Substitutions in a minibinder against FdhD

The target was the protein FdhD, or possibly one domain of it, from ecological metagenomes. Its binding site spanned helices, strands and loops, and was engaged by an 84-residue minibinder with a short strand and three helices. All structures and binding outcomes here were computed, and none was measured in an assay.

Target sequence: MTELLNGRQKIYASTGGLHAAALIDTGGSLQFLREDVGRHNAVDKVVGAALMAGKLPLSGWTLVVSGRVGYEIAQKAVAAGISALVGVSAPTSLAVELAREFGLTLLAFARGGVANQYAPVTDGSSQEVDE

Starting binder: QPPPFLKRVSIDDAIKNAPRNAKKNPDKREELFKKFMPSLVKAAIEEIGEDDGEDADALKEEFLRQMKLVEKRWEERRRRARRQ

This is the structural model for those sequences.
């Protein structure tokens, strides 16, 4: 994960007003990365690429997005079978509700390897121990 | 003051602990997949640089085939999740 935010340097730092979306496999390796002026289209590009590569459902995979995590982006993550959705910016309340309904892990305001957890609601992991 | 449930967590740890949600609400997931299928197909065609001709039709056929495979994989994962 750190490598995706640091070594590529650029999911959100990719400039010129482009949004980025990335798919990370169950082993933590970046498999697909796409940019687009539209945040929804960047997600469509990476999910579409994974579909055509025969990878759906993306159980255990993570979707990382540079823009706001809106309701439709969360719906697309659920539709693709994604286990975790990580956004650099804020989620909407509807995206949080959807994530909780479907058991999608939702992390937002991602920076420096940490994020706010919006889904699941914390239950037994209140003592976060770094590994 | 902000709700205490918004704690900062390690992204790597949260991802490792993420539940495999592909098993929940399979009918609703399939409905969502069908809703977004046209945009996924359009985006896939744009990435390949295909024109409107024979290649586009072949990609649509391949997309439908992949959709059926996805349904089979979701069914297999549900069966494994219920196996005792």
């Amino acid at each position: 994960m750190t490598e995706l935010l640091n070594g590529r340097q650029k999911i959100y730092a990719s400039t010129g007003g482009l949004h980025a979306a990335a798919l990370i496999d169950t082993g933590g390796s970046l498999q697909f990365l796409r940019e687009d002026v539209g945040r929804h289209n960047a997600v469509d590009k990476v999910v579409g690429a994974a579909l055509m590569a025969g990878k759906l459902p993306l159980s255990g995979w993570t979707l990382v997005v540079s823009g706001r995590v809106g309701y439709e982006i969360a719906q697309k993550a659920v539709a693709a079978g994604i286990s975790a959705l990580v956004g650099v910016s804020a989620p909407t309340s509807l995206a949080v509700e959807l994530a909780r309904e479907f058991g999608l892990t939702l992390l937002a305001f991602a920076r420096g390897g940490v994020a706010n957890q919006y889904a699941p609601v914390t239950d037994g992991s209140s003592q976060e121990v770094d590994e | 003051q902000p709700p205490p449930f918004l704690k900062r967590v390690s992204i790597d740890d949260a991802i490792k602990n993420a539940p495999r949600n592909a098993k929940k609400n399979p009918d609703k997931r399939e409905e969502l997949f069908k809703k977004f299928m046209p945009s996924l197909v359009k985006a896939a065609i744009e990435e390949i640089g295909e024109d409107d001709g024979e290649d586009a039709d072949a990609l649509k056929e391949e997309f439908l085939r992949q959709m059926k495979l996805v349904e089979k994989r979701w069914e297999e994962r549900r069966r494994r999740a219920r196996r005792q």

Each variant was compared with the parent sequence, meaning the best design up to that point. Target residues are identified as such, and all others belong to the binder.

1. Ser10Pro made no appreciable difference to predicted binding, and the parent sequence was kept. At this strand position, both serine and proline only grazed target Gly113 and Val114, so there was probably little to gain or lose.

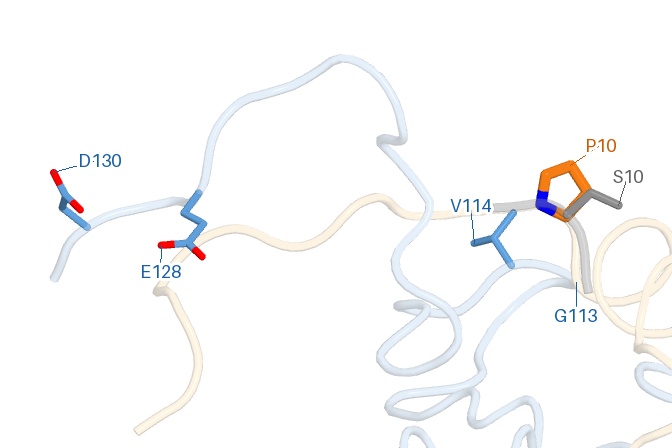
Ser10Pro near target Gly113 and Val114, with the old side chain gray, the new one orange and target residues blue. In every panel, a dashed line is a polar contact in that particular model; only those that persist from model to model count as bonds in the text.

2. Ala18Val/Ala44Val/Val70Thr was a better predicted binder and became the parent sequence. In the loop after helix 1, Val18 extended alanine's contact with target Ser83 to Gly60 and Thr105. In helix 2, Val44 packed against target Gly48 and Met52, which alanine had scarcely reached. Thr70 in helix 3 retained contact with target Leu56. The valines plausibly filled spare room, although no substitution was tested alone.

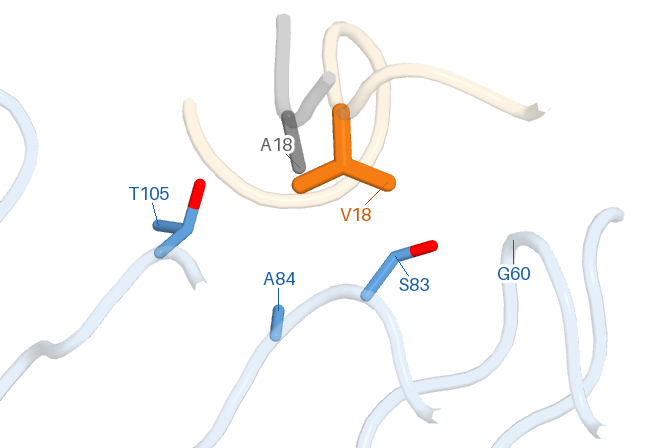
Ala18Val beside target Gly60, Ser83 and Thr105.

3. Phe36Arg/Glu62Tyr/Arg77Phe was predicted to be severely damaging and was discarded. Arg36 in helix 2 kept phenylalanine's contacts with target Gln75 and Lys76, adding a hydrogen bond to Gln75 and a salt bridge to target Glu72. In helix 3, position 62 switched from target Met52 to Leu51, and Phe77 lost arginine's contact with target Pro57. The new polar interactions may not have repaid the packing lost here and nearby.

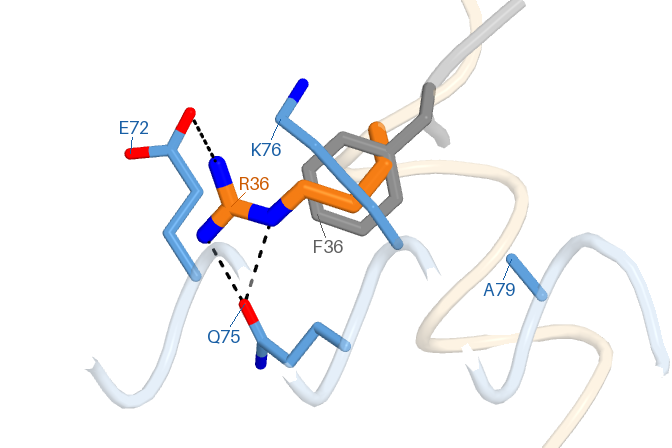
Phe36Arg among target Glu72, Gln75, Lys76 and Ala79.

4. Phe36Tyr outperformed the parent sequence in silico and replaced it. Phenylalanine had rested against target Gln75 and Lys76, whereas tyrosine lay against target Asp44, Lys76 and Ala79 and hydrogen-bonded to Asp44. An aromatic ring with a hydroxyl tip appeared to suit this mixed nonpolar and charged surface.

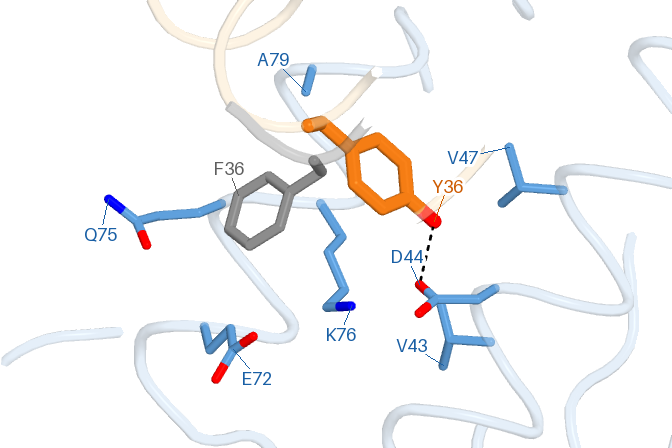
Phe36Tyr with target Asp44, Lys76 and Ala79.

5. Pro2Leu/Asp12Trp/Ala14Tyr/Phe33Ile was expected to be a weaker binder and was not retained. Leu2 added target Pro91 to its contacts, Trp12 reached target Ile24 and Gly28, and Ile33 settled against target Ala79. Tyr14 traded target Leu107 for Thr105 and a hydrogen bond to Gln117. Meanwhile Leu6, Val9 and Ile11 lost packing, suggesting that added bulk disturbed the strand and helix 1.

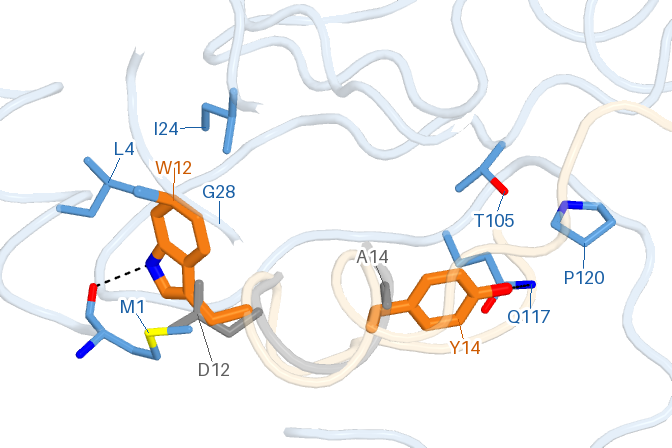
Asp12Trp and Ala14Tyr with target Ile24, Gly28, Thr105 and Gln117.

6. Asp12Glu/Lys24Val/Phe33Glu/Arg77His was predicted to be tolerated, without displacing the parent sequence. Glu12 gained contact with target Leu4 and Glu33 with target Ala79, while His77 stayed against target Pro57. In the loop, Val24 largely gave up lysine's contact with target Phe102. These small gains and losses may have cancelled.

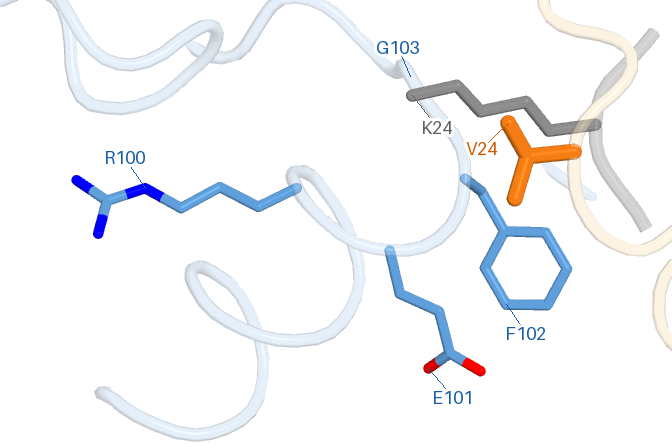
Lys24Val near target Glu101 and Phe102.

7. Lys7Ser/Arg8Leu/Ser39Gly left predicted binding about level, so the parent sequence stood. Ser7 preserved the backbone hydrogen bond to target Gln117. Leu8 still packed against target Val114 and Ala115 but lost arginine's hydrogen bonds to target Asn116 and the Phe109 backbone, which therefore seemed dispensable. Gly39 shed only a marginal contact with target Asp44.

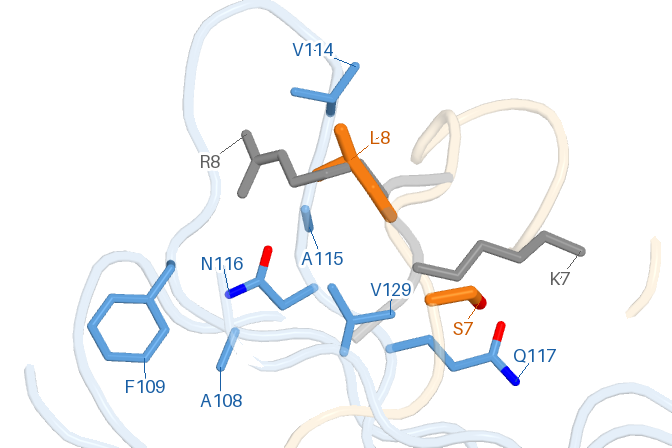
Arg8Leu and Lys7Ser along target Val114, Ala115, Asn116 and Gln117.

8. Lys7Ala/Val9Ile/Gln66Leu/Trp74Tyr was predicted to improve binding and became the parent sequence. Ala7 and Ile9 maintained the strand's backbone pairing, which now extended to Leu6, and the larger Ile9 reached target Leu107. Leu66 kept contact with target Met52 but not Leu51. Tryptophan at 74 had lain against target Pro57 and Ala79 to Gly81, whereas tyrosine packed against target Leu56 and Pro57 and hydrogen-bonded to the backbone of Ala79 and Ala80. Better nonpolar fit and this polar anchor may both have contributed.

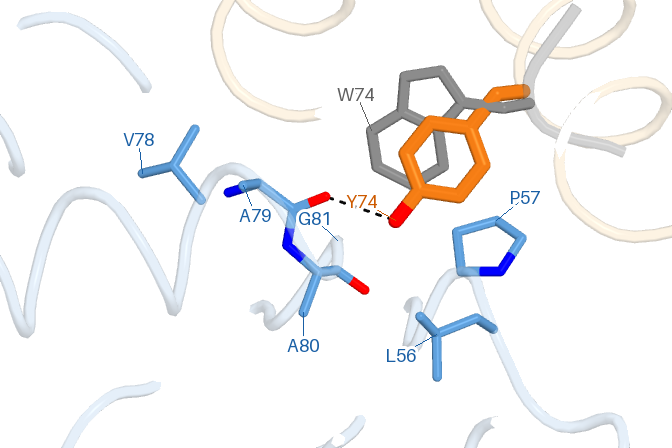
Trp74Tyr with target Leu56, Pro57, Ala79 and Ala80.

9. Leu6Pro/Lys60Glu/Leu69Gln was a much poorer predicted binder and was dropped. Pro6 kept contact with target Tyr118 but lost target Val121 and the backbone hydrogen bond to target Gln117. Proline lacks an amide hydrogen and probably disrupted the strand pairing. Positions 60 and 69 had no stable target contact before or after, although they could have affected helix 3 itself.

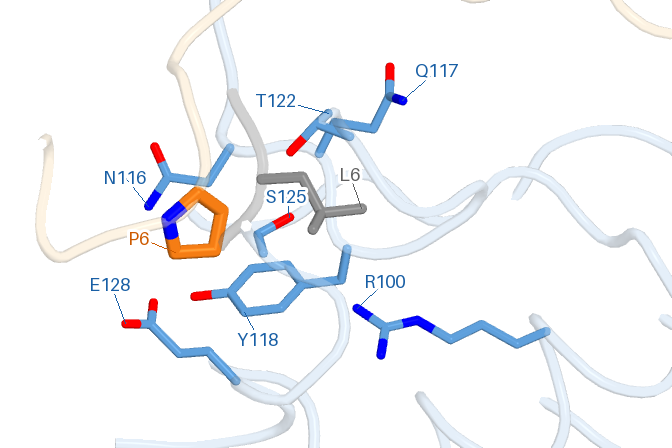
Leu6Pro beside target Gln117 and Tyr118.

10. Ile9Gln/Asn25Lys/Leu66His underperformed in silico, leaving the parent sequence in place. Gln9 exchanged packing against target Leu107 and Gln117 for a hydrogen bond to Gln117. Lys25 replaced a hydrogen bond to the backbone of target Glu101 with a salt bridge to its side chain, and His66 added a hydrogen bond to the backbone of target Met52. Polar groups at 9 and 66 may have cost more to strip of water than their bonds returned.

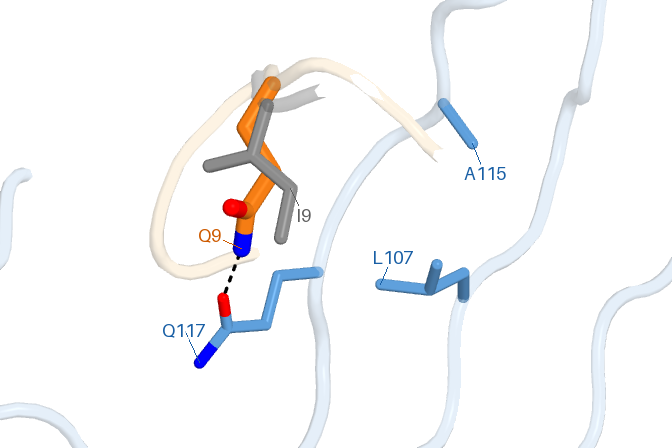
Ile9Gln with target Leu107, Ala115 and Gln117.

11. Arg8Phe/Pro19Asp/Arg73Lys/Arg77Phe was predicted to impair binding and was set aside. Phe8 touched target Asn116 but lost the packing against target Val114 and Ala115 that leucine had preserved. Asp19 kept the backbone hydrogen bond to target Ser83. Lys73 bonded to the backbone of target Gly54 but no longer to Leu56, and Phe77 again left target Pro57. Any of these losses could have contributed.

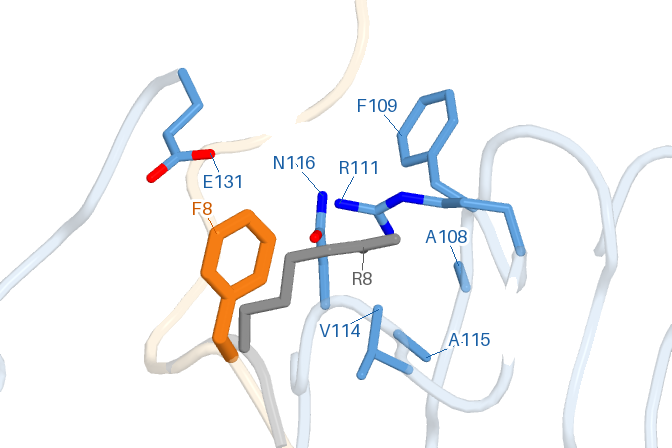
Arg8Phe near target Val114, Ala115 and Asn116.

12. Phe33Leu/Glu62Gln/Leu66Tyr/Arg73Gln was expected to be a far weaker binder and was discarded. Leu33 gained contact with target Ala79, Gln62 remained marginal, and Tyr66 shifted from target Met52 to Leu56. Gln73 lost all of arginine's contacts with the target loop at Gly54, Leu56 and Pro57, probably loosening helix 3. Tyr36 also parted from target Asp44.

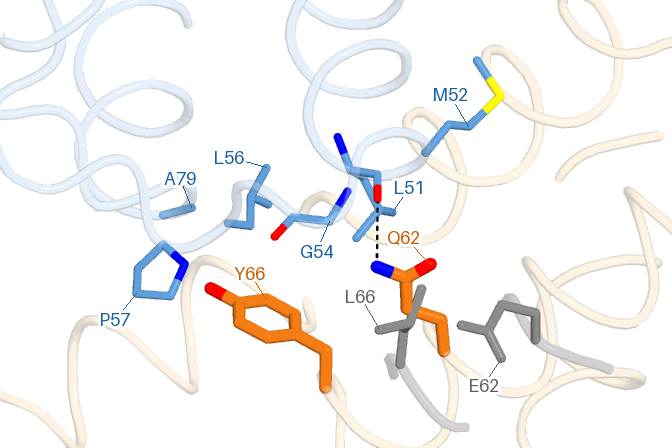
Leu66Tyr and Glu62Gln near target Met52, Gly54 and Leu56, with the old binder overlaid on the new pose.

13. Leu40Ile was neutral in silico, and the parent sequence was kept. Both isomers packed against target Val47, with isoleucine contacting target Asp44 in place of Leu51. Tyr36 moved its hydrogen bond from target Asp44 to Gln75, suggesting that the Asp44 bond was not indispensable.

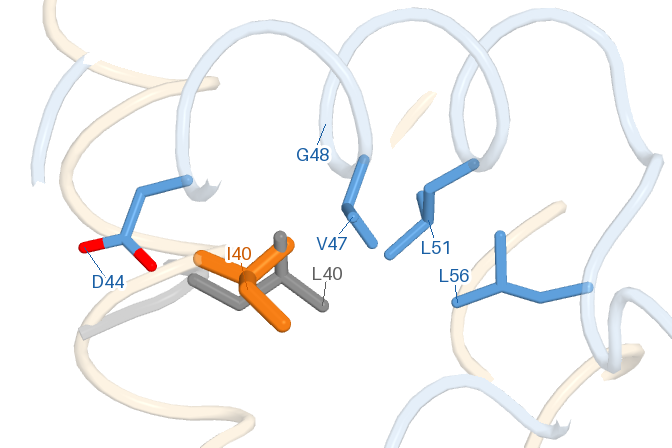
Leu40Ile among target Asp44, Val47 and Leu51.

14. Tyr36Phe was a poorer predicted binder, so tyrosine stayed. Without the hydroxyl, the ring lost the hydrogen bond and its packing against target Asp44 and Ala79, returning to target Gln75 and Lys76. This mirrored variant 4 and supported a role for the hydroxyl, whichever polar partner it found.

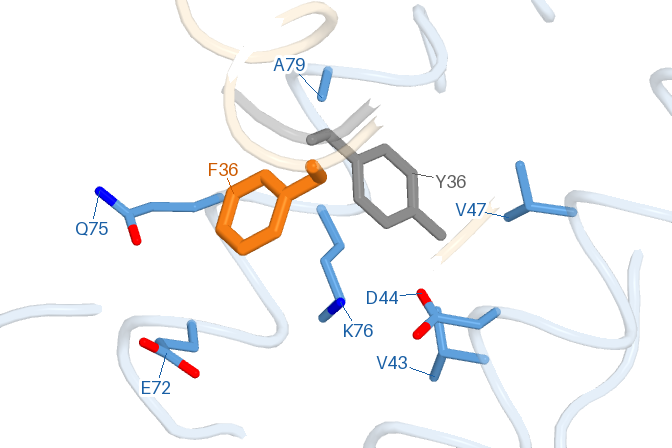
Tyr36Phe with target Asp44, Gln75, Lys76 and Ala79.

15. Pro2Gly/Ala43Phe/Phe63Tyr underperformed badly in silico and was dropped. Gly2 nearly lost contact with target Pro91. Phe43 in helix 2 added target Asn41 to alanine's contact with Asp44, while Tyr63 stayed against target Leu51 and Met52. Leu6, Leu40 and Tyr74 each lost packing. A large ring at 43 may have displaced the binder, but the contacts did not identify a single cause.

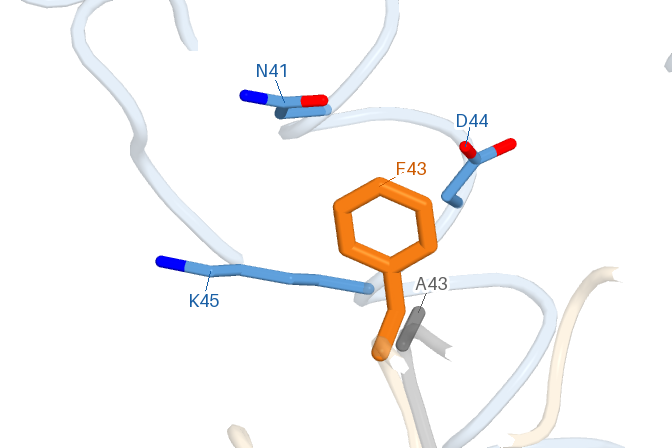
Ala43Phe beside target Asn41, Asp44 and Lys45.

16. Arg20Tyr/Phe33Tyr/Tyr36Arg was predicted to impair binding severely and was not retained. Tyr20 touched target Ser59 but lost the backbone hydrogen bond to it and the contact with target Thr26. Tyr33 packed against target Ala79. Arg36 abandoned target Asp44 for a salt bridge to Glu72 and a hydrogen bond to Gln75. As in variant 3, arginine seemed a poor replacement for the ring, though it was never tested alone.

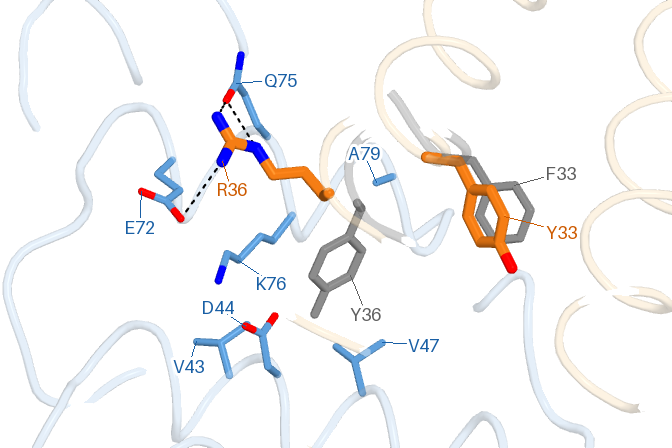
Tyr36Arg and Phe33Tyr with target Asp44, Glu72, Gln75 and Ala79.

17. Val18Thr was predicted to be tolerated, and valine was kept. The similarly shaped threonine still packed against target Ser83 and Thr105. It lost target Gly60 but hydrogen-bonded to Thr105, apparently an even exchange.

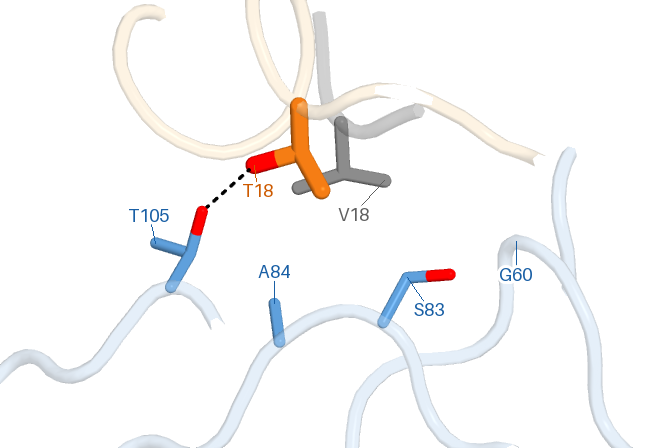
Val18Thr with target Gly60, Ser83 and Thr105.

18. Phe5Ile/Arg20Pro/Lys24Phe was a far poorer predicted binder and was discarded. Ile5 preserved contact with target Asn116 and Tyr118. Pro20 lost target Thr26 and the backbone hydrogen bond to target Ser59, and Phe24 left target Phe102. Since variant 6 had tolerated a weakened contact at 24, distortion of the loop by proline was a plausible cause, consistent with packing lost at Ile11 and Val18.

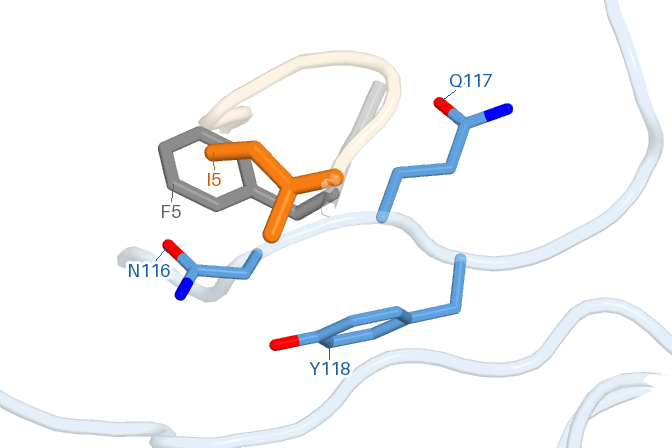
Phe5Ile beside target Asn116, Gln117 and Tyr118.

The best design was variant 8, which carried Lys7Ala/Val9Ile/Ala18Val/Phe36Tyr/Ala44Val/Gln66Leu/Val70Thr/Trp74Tyr relative to the start. It was a far better predicted binder than the starting design, and its interface was modelled with confidence.

Final binder: QPPPFLARISIDDAIKNVPRNAKKNPDKREELFKKYMPSLVKAVIEEIGEDDGEDADALKEEFLRLMKLTEKRYEERRRRARRQ

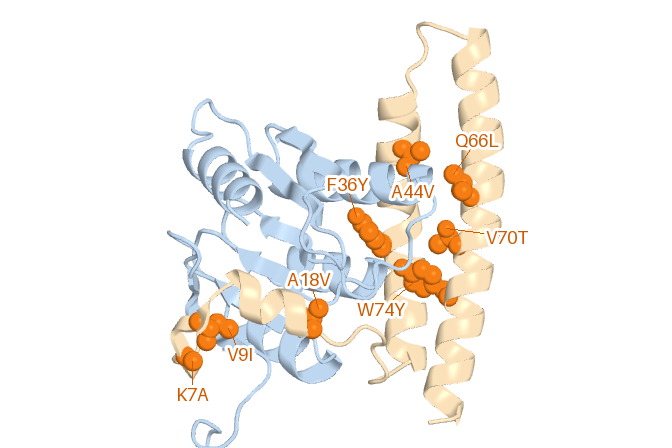
The final complex, with the target pale blue, the binder pale orange and side chains that differ from the start shown as orange spheres.

The predictions favored a binder strand paired with target Ala115 to Gln117, with leucine at 6 and branched nonpolar side chains at 9 and 11 covering target Leu107. They favored valine or threonine at 18 and an intact backbone bond at 20. Across the target's helices, they favored nonpolar packing from Leu32, Leu or Ile40, Val44, Phe63 and Leu66, together with Tyr36, the only substitution predicted to be advantageous on its own. At the target loop around Pro57, the favored design used Arg73 and Tyr74, both able to pack and to hydrogen-bond to backbone.

The predictions disfavored phenylalanine at 36. On the weaker evidence of combined substitutions, they also disfavored arginine at 36, proline at 6 or 20, glutamine at 9, shorter side chains at 73, and bulky rings at 8, 14, 43, 66 or 77. New salt bridges did not compensate in silico when packing was lost with them.